# Carbonic Anhydrase Minibinder: Reading an Interface Mutation by Mutation

The target is a carbonic anhydrase from the Parcubacteria group.

Target sequence: MDFRFEPGLFHFLNTKHILGDADIVGWAGAGKAFLDTDSQAFALKQLELSHKLHNSCEVHIIQHRDCGGYGGSKQFESPQDEVRFHTDQITKIKSLISEKLPDVAFKVTGYFADFTENGDVVINPI

Starting binder sequence: GFNFSSSMSFEEKVETKYELFELIREARERGDPERAQEYIRMARELFKEIQRSGNSNGSKVIILSFDLV

The predicted pose of the binder on its target:
């Protein structure tokens, strides 16, 4: 689906007043960059630079259903297993940021963007 | 066709993004997938412009999949 999440994601960002007050960074697999050896240093540096340049202290990580960076939903035995996996990823990322950037008290919030029965996008904290 | 300008205000860009979502929906309902795809390209470019227009007061970091940007 080329345009499955964009309207719901944009609305979410707008209603949280993020669009005008955030560094928005797009990576393959979203938060996955923090947990891969090849990208971890770069991902952490982006947080450090954002804090240094803009005094940012809030990190919002939006994982989503059927994410190509994780191989899509087919990698999981159930939709519940997929959500649990992304929740575990967020837990690991929170621990990593706290360990590697302890001088900044980042508030890290993870989210899972999913679809209702009607195909509408819902975005919930995890 | 619809024109996007980098001289638009932040609020005008946000309003245009919602308008593009409506245009995409309408084009798909009319069976015009080529026009819908063109509006999708415009919507994605506009998102990048909105990101570049971010203000300098207090900043948050949003990490998301690049195929959504």
């Amino acid at each position: 689906m080329d345009f499955r999440f964009e309207p719901g994601l944009f609305h979410f960002l707008n209603t949280k007043h993020i669009l005008g007050d955030a560094d928005i960074v797009g990576w393959a697999g979203a938060g996955k960059a923090f947990l891969d050896t090849d990208s971890q240093a770069f991902a952490l540096k982006q947080l450090e630079l954002s804090h240094k340049l803009h005094n940012s202290c809030e990190v919002h990580i939006i994982q989503h259903r059927d994410c190509g960076g994780y191989g899509g939903s087919k990698q999981f035995e159930s939709p519940q297993d997929e959500v649990r996996f992304h929740t575990d990823q967020i837990t690991k990322i929170k621990s990593l940021i706290s360990e590697k950037l302890p001088d900044v008290a980042f508030k890290v919030t993870g989210y899972f963007a999913d679809f209702t029965e009607n195909g509408d996008v819902v975005i919930n904290p995890i | 066709g619809f024109n996007f300008s980098s001289s638009m205000s932040f609020e005008e860009k946000v309003e245009t993004k919602y308008e593009l979502f409506e245009l995409i929906r309408e084009a798909r309902e009319r069976g015009d997938p080529e026009r819908a795809q063109e509006y999708i390209r415009m919507a994605r470019e506009l998102f990048k412009e909105i990101q570049r227009s971010g203000n300098s007061n207090g900043s948050k970091v949003i990490i998301l999949s690049f195929d959504l940007v």

All structures here, and every verdict on whether a change helps or hurts binding, come from computation; no experiment has checked them.

## Y18W/Q51K

Does Y18W/Q51K reduce binding to the target?

Prediction: Yes, it reduces it, and by a large margin. The running best is still the starting design. There, Y18 on the binder's first helix packs against the target's F10 and hydrogen-bonds to the target's H11 and N14. Q51, on the second helix, packs on the target's I24 and its side chain hydrogen-bonds to that residue's backbone. The variant gives no reliable complex, so its new contacts can't be read. Tryptophan is bulkier than tyrosine and lysine adds a charge, so either mutation could be to blame.

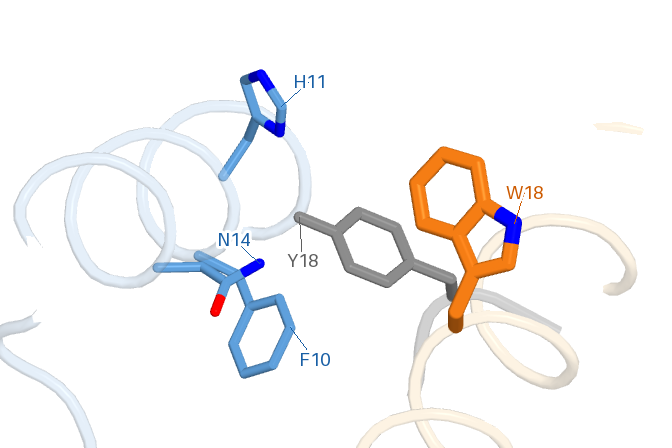
Y18W modelled on the earlier design's pose, near the target's F10, H11 and N14; the old side chain is gray, the new one orange and the target's residues blue. Only one of the repeated predictions is pictured each time, with dashes for its possible hydrogen bonds; the description keeps to bonds found in a majority of the models.

## N55R

Does N55R leave binding intact?

Prediction: Yes, essentially untouched. The running best keeps N55. This residue sits in the loop before the binder's strand, where its backbone pairs with the backbone of the target's G20. In the variant, R55 forms a salt bridge with the target's D23 instead. One plausible reading is that the new charge pairing roughly makes up for the lost backbone bond.

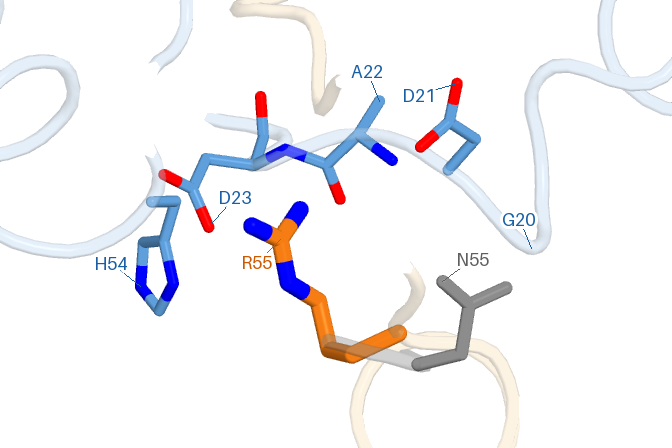
N55R beside the target's G20, D21, A22, D23 and H54.

## I62V

Does I62V make this binder a weaker binder of the target?

Prediction: No, a stronger one, and I62V joins the running best. Position 62 lies on the binder's strand, which runs alongside a strand of the target. I62 packs on the target's I18, A22, I24 and H60; V62 packs on its L13, I24 and I62. The backbone bonds to the target's D23 and V25 survive the change. Valine is slightly smaller than isoleucine, and may fit this spot with less crowding.

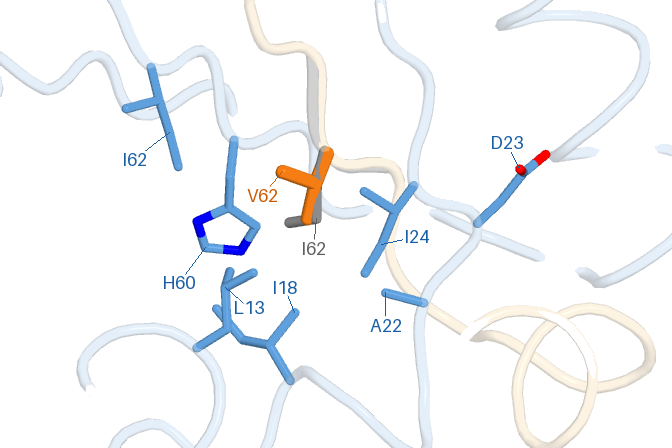
I62V with the target's L13, I18, A22, D23, I24, H60 and I62.

## Y18F/V61L

Does Y18F/V61L reduce binding to the target?

Prediction: Yes, it reduces it, so neither mutation is kept. F18 still packs on the target's F10 and H11, but without a hydroxyl it loses the hydrogen bonds to H11 and N14. On the strand, V61 touches the target's L47, while L61 also reaches D23 and V25, with its backbone bonds to E58 and H60 intact. The missing hydrogen bonds are a likely cause, though the pair was not tested separately.

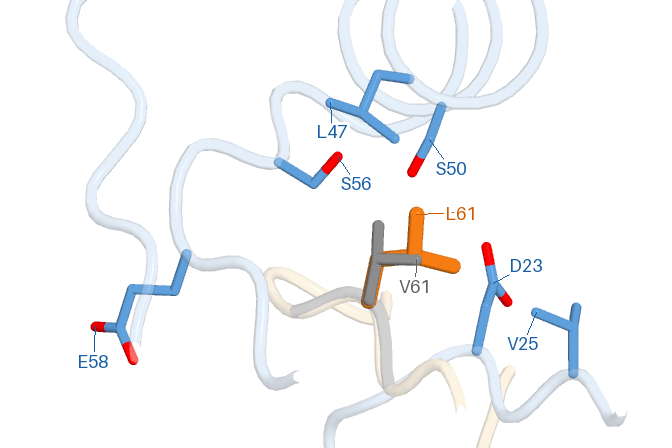
V61L with the target's D23, V25, L47, S50, S56 and E58.

## G54Y/S59V/V62F/L68F

Does G54Y/S59V/V62F/L68F leave binding intact?

Prediction: No, it impairs binding severely, and the running best stands. Before the change, the loop residue G54 makes only light contact with the target's L19 and G20. S59, also in a loop, hydrogen-bonds to D21 through both backbone and side chain. V62 packs on L13, I24 and I62, and L68, near the binder's end, packs on F5, L9 and H64. The model finds no dependable arrangement for the variant. Valine cannot replace serine's side-chain hydrogen bond, and phenylalanine is much larger than V62, but the four effects can't be separated.

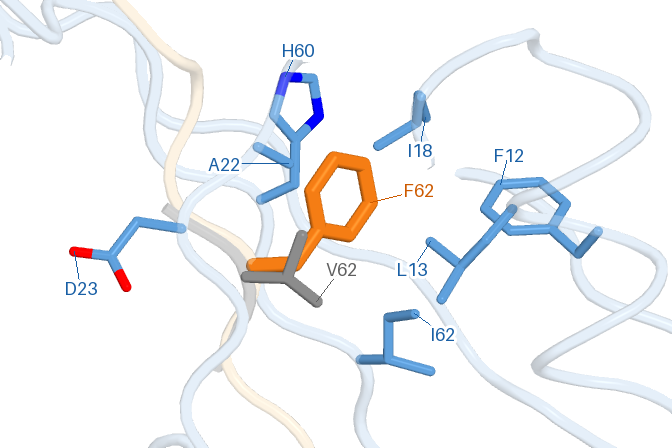
V62F with the target's F12, L13, I18, A22, D23, H60 and I62.

## N55R/G58A

Does N55R/G58A make this binder a weaker binder of the target?

Prediction: No, a stronger one, and both mutations enter the running best. N55 packs on the target's D23; R55 forms a salt bridge with it. G58, in the same loop, has only glancing contact with the target, whereas A58 packs on A22 and D23. N55R alone came out even on an earlier background, so the methyl group of A58 may matter, or the two may work together.

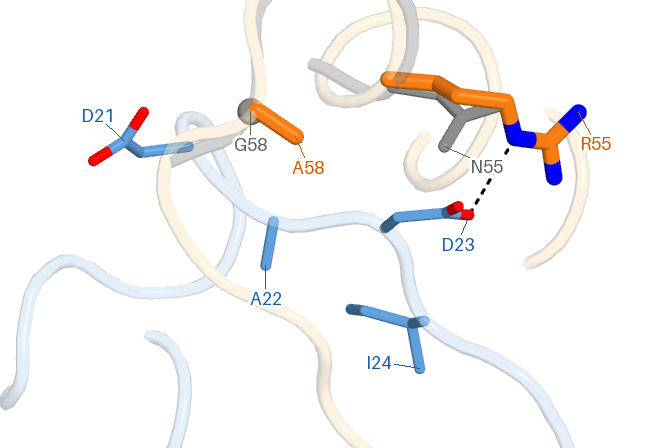
N55R/G58A with the target's D21, A22, D23 and I24.

## S65D/L68Y

Does S65D/L68Y reduce binding to the target?

Prediction: Yes, it reduces it, and the running best is unchanged. Both positions lie in the loop after the binder's strand. S65 hydrogen-bonds to the target's H64; D65 keeps that bond and packs on the histidine too. L68 packs on F5, L9 and H64, while Y68 trades H64 for E6. These contacts look at least as good as the old ones, so they don't explain the loss.

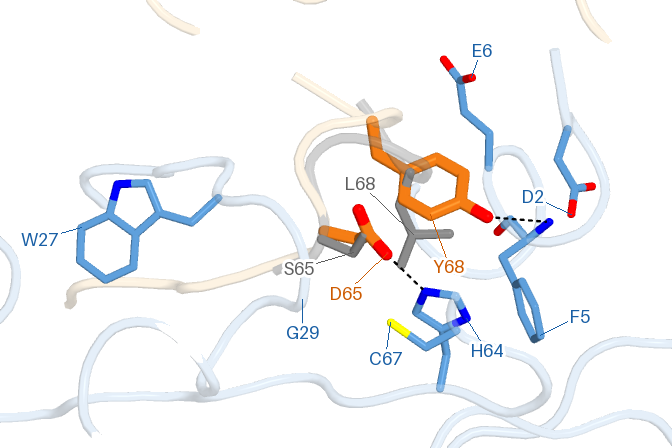
S65D/L68Y with the target's D2, F5, E6, W27, G29, H64 and C67.

## I50R

Does I50R leave binding intact?

Prediction: No, it impairs binding badly, so I50 stays in the running best. I50 is on the binder's second helix and packs on two hydrophobic target residues, F10 and L19. With R50, the model no longer places the binder with any certainty. This mutation is tested alone, so the drop belongs to it: a long, charged side chain is probably costly to bury among greasy neighbours.

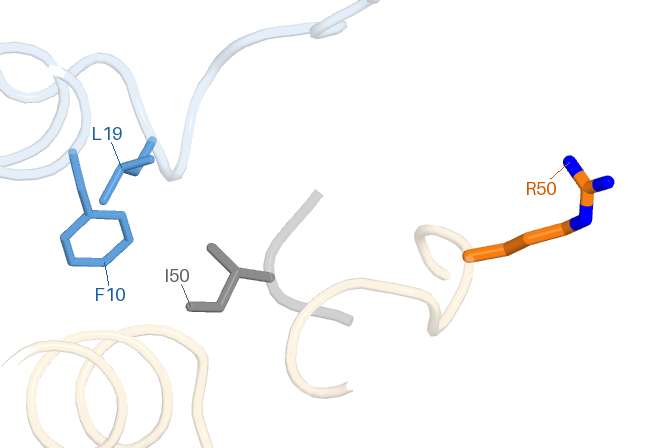
I50R modelled on the earlier design's pose, near the target's F10 and L19.

## F10E/F21W/F66W/L68F

Does F10E/F21W/F66W/L68F make this binder a weaker binder of the target?

Prediction: Yes, much weaker, and none of the four is carried forward. On the binder's first helix, F10 packs on the target's L19 and G20, and F21 on its F3, P7 and F10. In the loop after the strand, F66 packs on G26, W27 and A28, and L68 on F5, L9 and H64. No trustworthy pose emerges for the variant. Putting a negative charge in place of the binder's F10 is an obvious suspect, but the group can't be untangled.

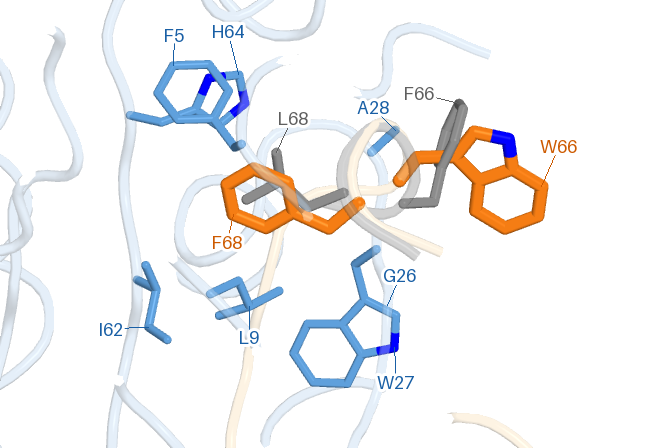
L68F and F66W with the target's F5, L9, G26, W27, A28, I62 and H64.

## F10Y/F21M

Does F10Y/F21M reduce binding to the target?

Prediction: Yes, it reduces it sharply, and the running best keeps both phenylalanines. The binder's F10 covers the target's L19 and G20, and its F21 nestles against F3, P7 and F10. Again the modelled complex is too uncertain to show what replaces these contacts. Y10 adds a polar hydroxyl and M21 gives up an aromatic ring; either could hurt, and the pair doesn't say which.

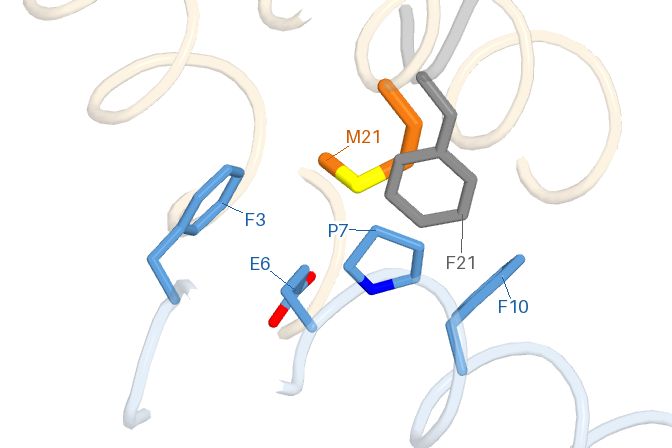
F21M with the target's F3, E6, P7 and F10.

## K60M

Does K60M leave binding intact?

Prediction: No, it impairs binding severely, and K60 remains in the running best. K60 opens the binder's strand. It packs on the target's I18, A22, E58 and H60, pairs through its backbone with D21 and D23, and forms a salt bridge with D21. M60 keeps the packing and the backbone bonds but, being uncharged, loses the salt bridge. As the only mutation here, it suggests that lysine's charge matters beside this acidic residue.

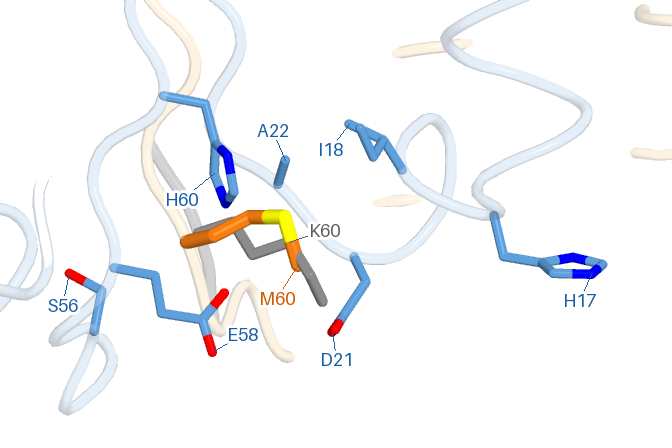
K60M with the target's H17, I18, D21, A22, S56, E58 and H60.

## V62P/I63L

Does V62P/I63L make this binder a weaker binder of the target?

Prediction: Yes, much weaker, and the running best holds. Both residues sit mid-strand. V62 packs on the target's I24 and bonds through its backbone to D23 and V25. I63 packs on V25, W27, A30, F34 and I61, with backbone bonds to H60 and I62. The variant's complex can't be modelled with confidence. Proline has no backbone N–H to offer, so it is a likely culprit in a strand, though I63L may contribute.

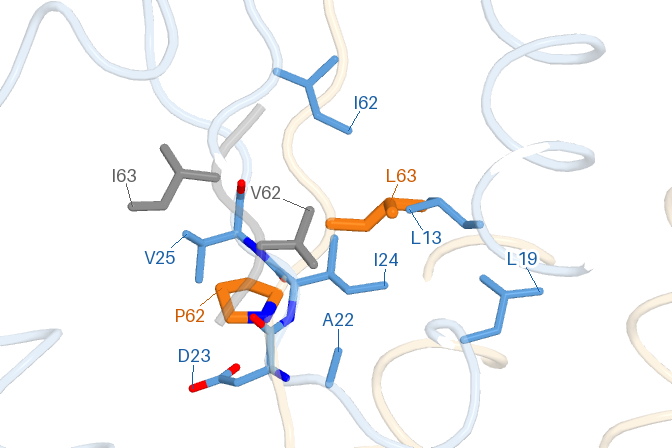
I63L and V62P modelled on the earlier design's pose, near the target's L13, L19, A22, D23, I24, V25 and I62.

## I40E/V61I/L64T/S65D

Does I40E/V61I/L64T/S65D reduce binding to the target?

Prediction: No, it increases it, and all four mutations join the running best. On the second helix, I40 packs on the target's F3, while E40 shifts to M1. On the strand, I61 keeps V61's contact with L47 and adds V59. T64 gives up L64's packing on I24, but its side chain hydrogen-bonds to the backbone of I62. In the loop, D65 keeps S65's bond to H64 and adds one to the backbone of G29. The added polar bonds may help, but no single mutation can claim the gain.

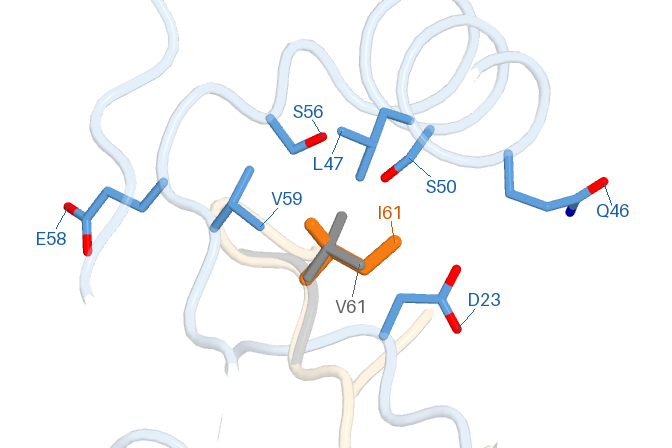
V61I with the target's D23, Q46, L47, S50, S56, E58 and V59.

## I24Y/G54K/K60M/F66M

Does I24Y/G54K/K60M/F66M leave binding intact?

Prediction: No, it impairs binding, and the running best is unaltered. On the first helix, Y24 packs on the target's F3 just as I24 does. K54 gains a salt bridge with D23, but R55 loses its own to the same residue. M60 drops the salt bridge between K60 and D21. M66 still packs on G26 and W27, as F66 does. The lost lysine charge fits the decline, since K60M is harmful alone, but the other mutations may share the blame.

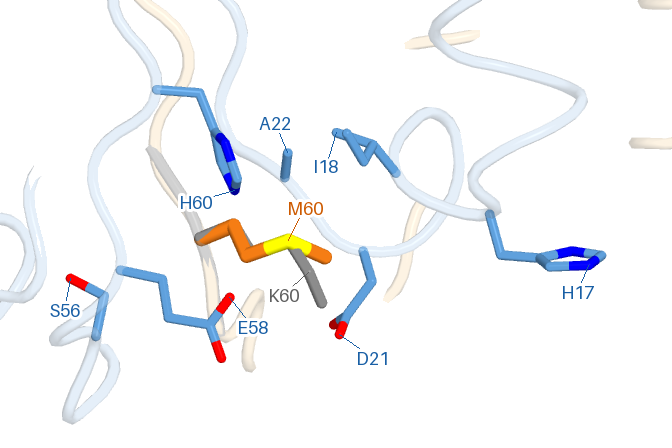
K60M with the target's H17, I18, D21, A22, S56, E58 and H60.

## K17L/T64L/D65P/L68A

Does K17L/T64L/D65P/L68A make this binder a weaker binder of the target?

Prediction: Yes, much weaker, and all four are dropped. On the first helix, L17 still packs on the target's F10 but loses K17's salt bridge with E6. L64 gains packing on L13, I24 and I62, yet loses T64's side-chain hydrogen bond. P65 gives up D65's bonds to G29 and H64. A68 has no lasting contact, where L68 packs on D2, F5, L9 and H64. Several polar bonds vanish together, which may outweigh the extra greasy packing.

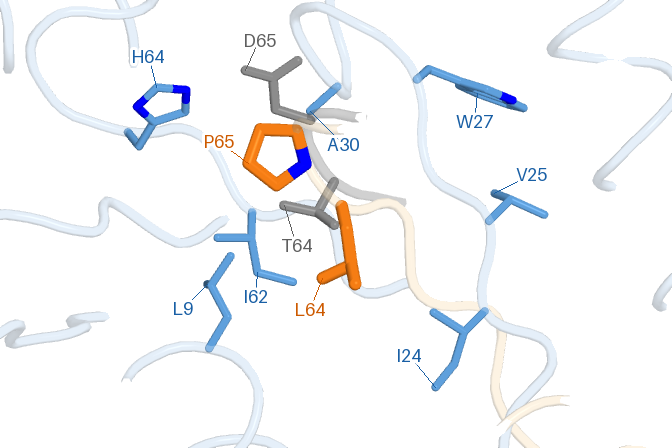
T64L and D65P with the target's L9, I24, V25, W27, A30, I62 and H64.

## E40I/L68Y

Does E40I/L68Y reduce binding to the target?

Prediction: No, it increases it, and both mutations enter the running best. I40 returns to packing on the target's F3, where E40 touches M1. Y68 is nearly free of the target, unlike L68. Elsewhere, the binder's R28 reaches the backbone of D2 and its R44 forms a salt bridge with D2, while K17 loses its own with E6. The new links to D2 may help, but the contacts don't show which mutation matters.

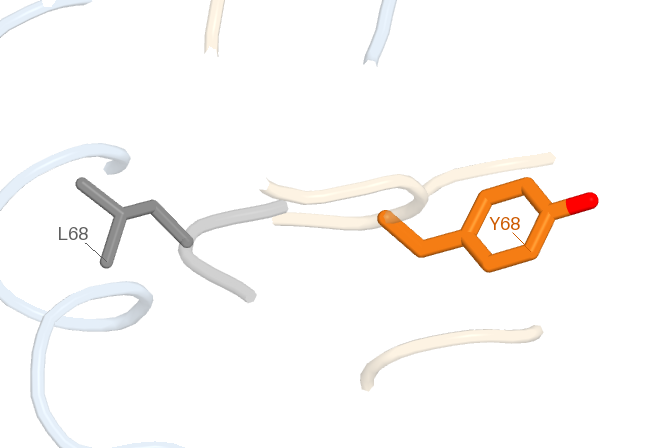
L68Y, with the old binder laid onto the new pose; no target residue is close enough to be drawn.

## V14T/F21T

Does V14T/F21T leave binding intact?

Prediction: No, it impairs binding severely, and the running best stays put. Both positions are on the binder's first helix. T14 still packs on the target's F10, as V14 does. T21 keeps only P7, losing the F3 and F10 contacts of F21, and the links from R28 and R44 to the target's D2 disappear. Threonine is too small and polar to replace a phenylalanine's packing, which probably accounts for much of the damage.

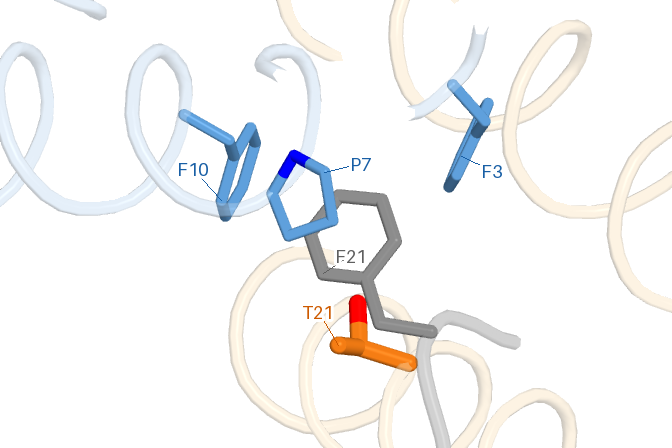
F21T with the target's F3, P7 and F10.

## Q51M

Does Q51M make this binder a weaker binder of the target?

Prediction: No, binding is essentially unchanged, and the running best keeps Q51. On the second helix, M51 still packs on the target's I24 but can't make Q51's side-chain hydrogen bond to that residue's backbone. Methionine's greasy contact may offset the missing bond.

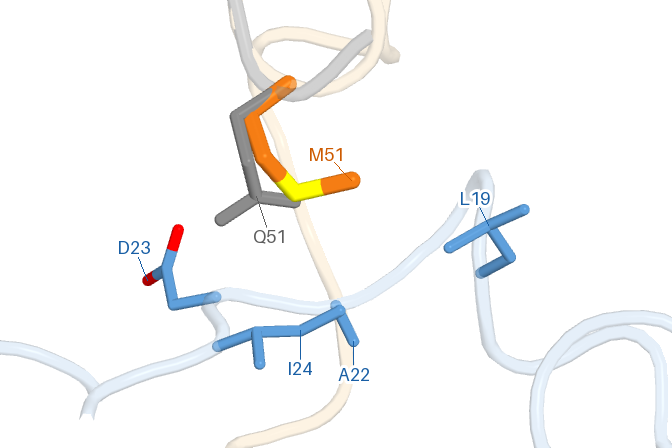
Q51M with the target's L19, A22, D23 and I24.

## I40Y/V62Y

Does I40Y/V62Y reduce binding to the target?

Prediction: Yes, it reduces it by a wide margin, and neither mutation is kept. Y40 packs on the target's M1, F3 and E6 and hydrogen-bonds to E6, more than I40 manages with F3 alone. On the strand, Y62 keeps V62's backbone bonds but packs on I18, A22, I24 and H60 rather than L13, I24, H60 and I62. The links from R28 and R44 to D2 are lost. Tyrosine's bulk at 62 may be the problem, though the mutations aren't tested apart.

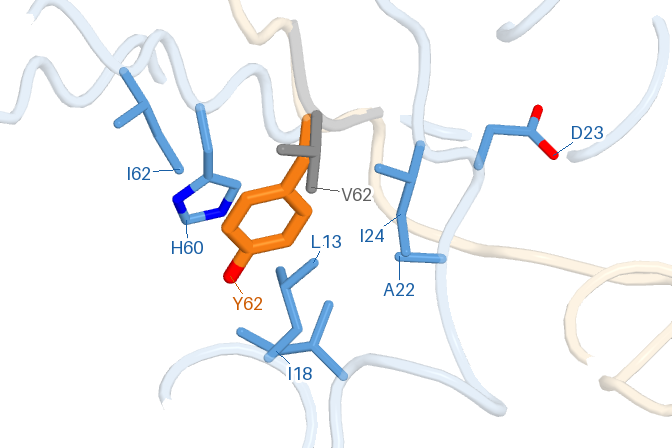
V62Y with the target's L13, I18, A22, D23, I24, H60 and I62.

## The Overall Best Design

The last running best is the overall best, and is predicted to bind far better than the starting design. It carries N55R, G58A, V61I, I62V, L64T, S65D and L68Y.

Final binder sequence: GFNFSSSMSFEEKVETKYELFELIREARERGDPERAQEYIRMARELFKEIQRSGRSNASKIVITDFDYV

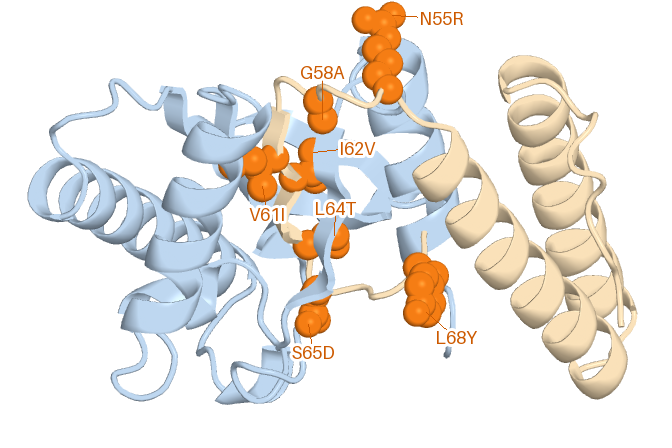
The whole final complex, with the target pale blue, the binder pale orange and the side chains that differ from the start as orange spheres.

## What This Target Wants from a Binder

The predictions favor a greasy helical face against the target's F3, F10 and L19. The binder's I50 is the clearest case, because arginine there fails on its own. F10 and F21 look just as important: every variant that changes them falls far behind, though always with other mutations present. At 18, tyrosine is the safest choice, since it combines packing with hydrogen bonds to H11 and N14. Position 51 accepts glutamine or methionine.

On the strand, the predictions favor keeping a positive charge at 60, close to the target's D21. Position 62 wants a small, branched, greasy side chain: valine outranks isoleucine, while variants with phenylalanine, tyrosine or proline all fare badly, in company with other mutations. I61 and T64 arrive in a successful group, so their individual value is unproven.

In the loops, R55 with A58 is favored near D23, though R55 alone brings no gain. D65 appears in one losing variant and one winning one, and Y68 does too, so their worth seems to depend on the surrounding sequence. Position 40 is also unsettled, with glutamate and isoleucine each arriving in a variant that improves the design.

What to avoid, on these predictions, is charge buried in the greasy face, loss of the lysine at 60, and bulk or proline at 62. Extra contacts alone are a poor guide, as several variants gain them and still rank lower.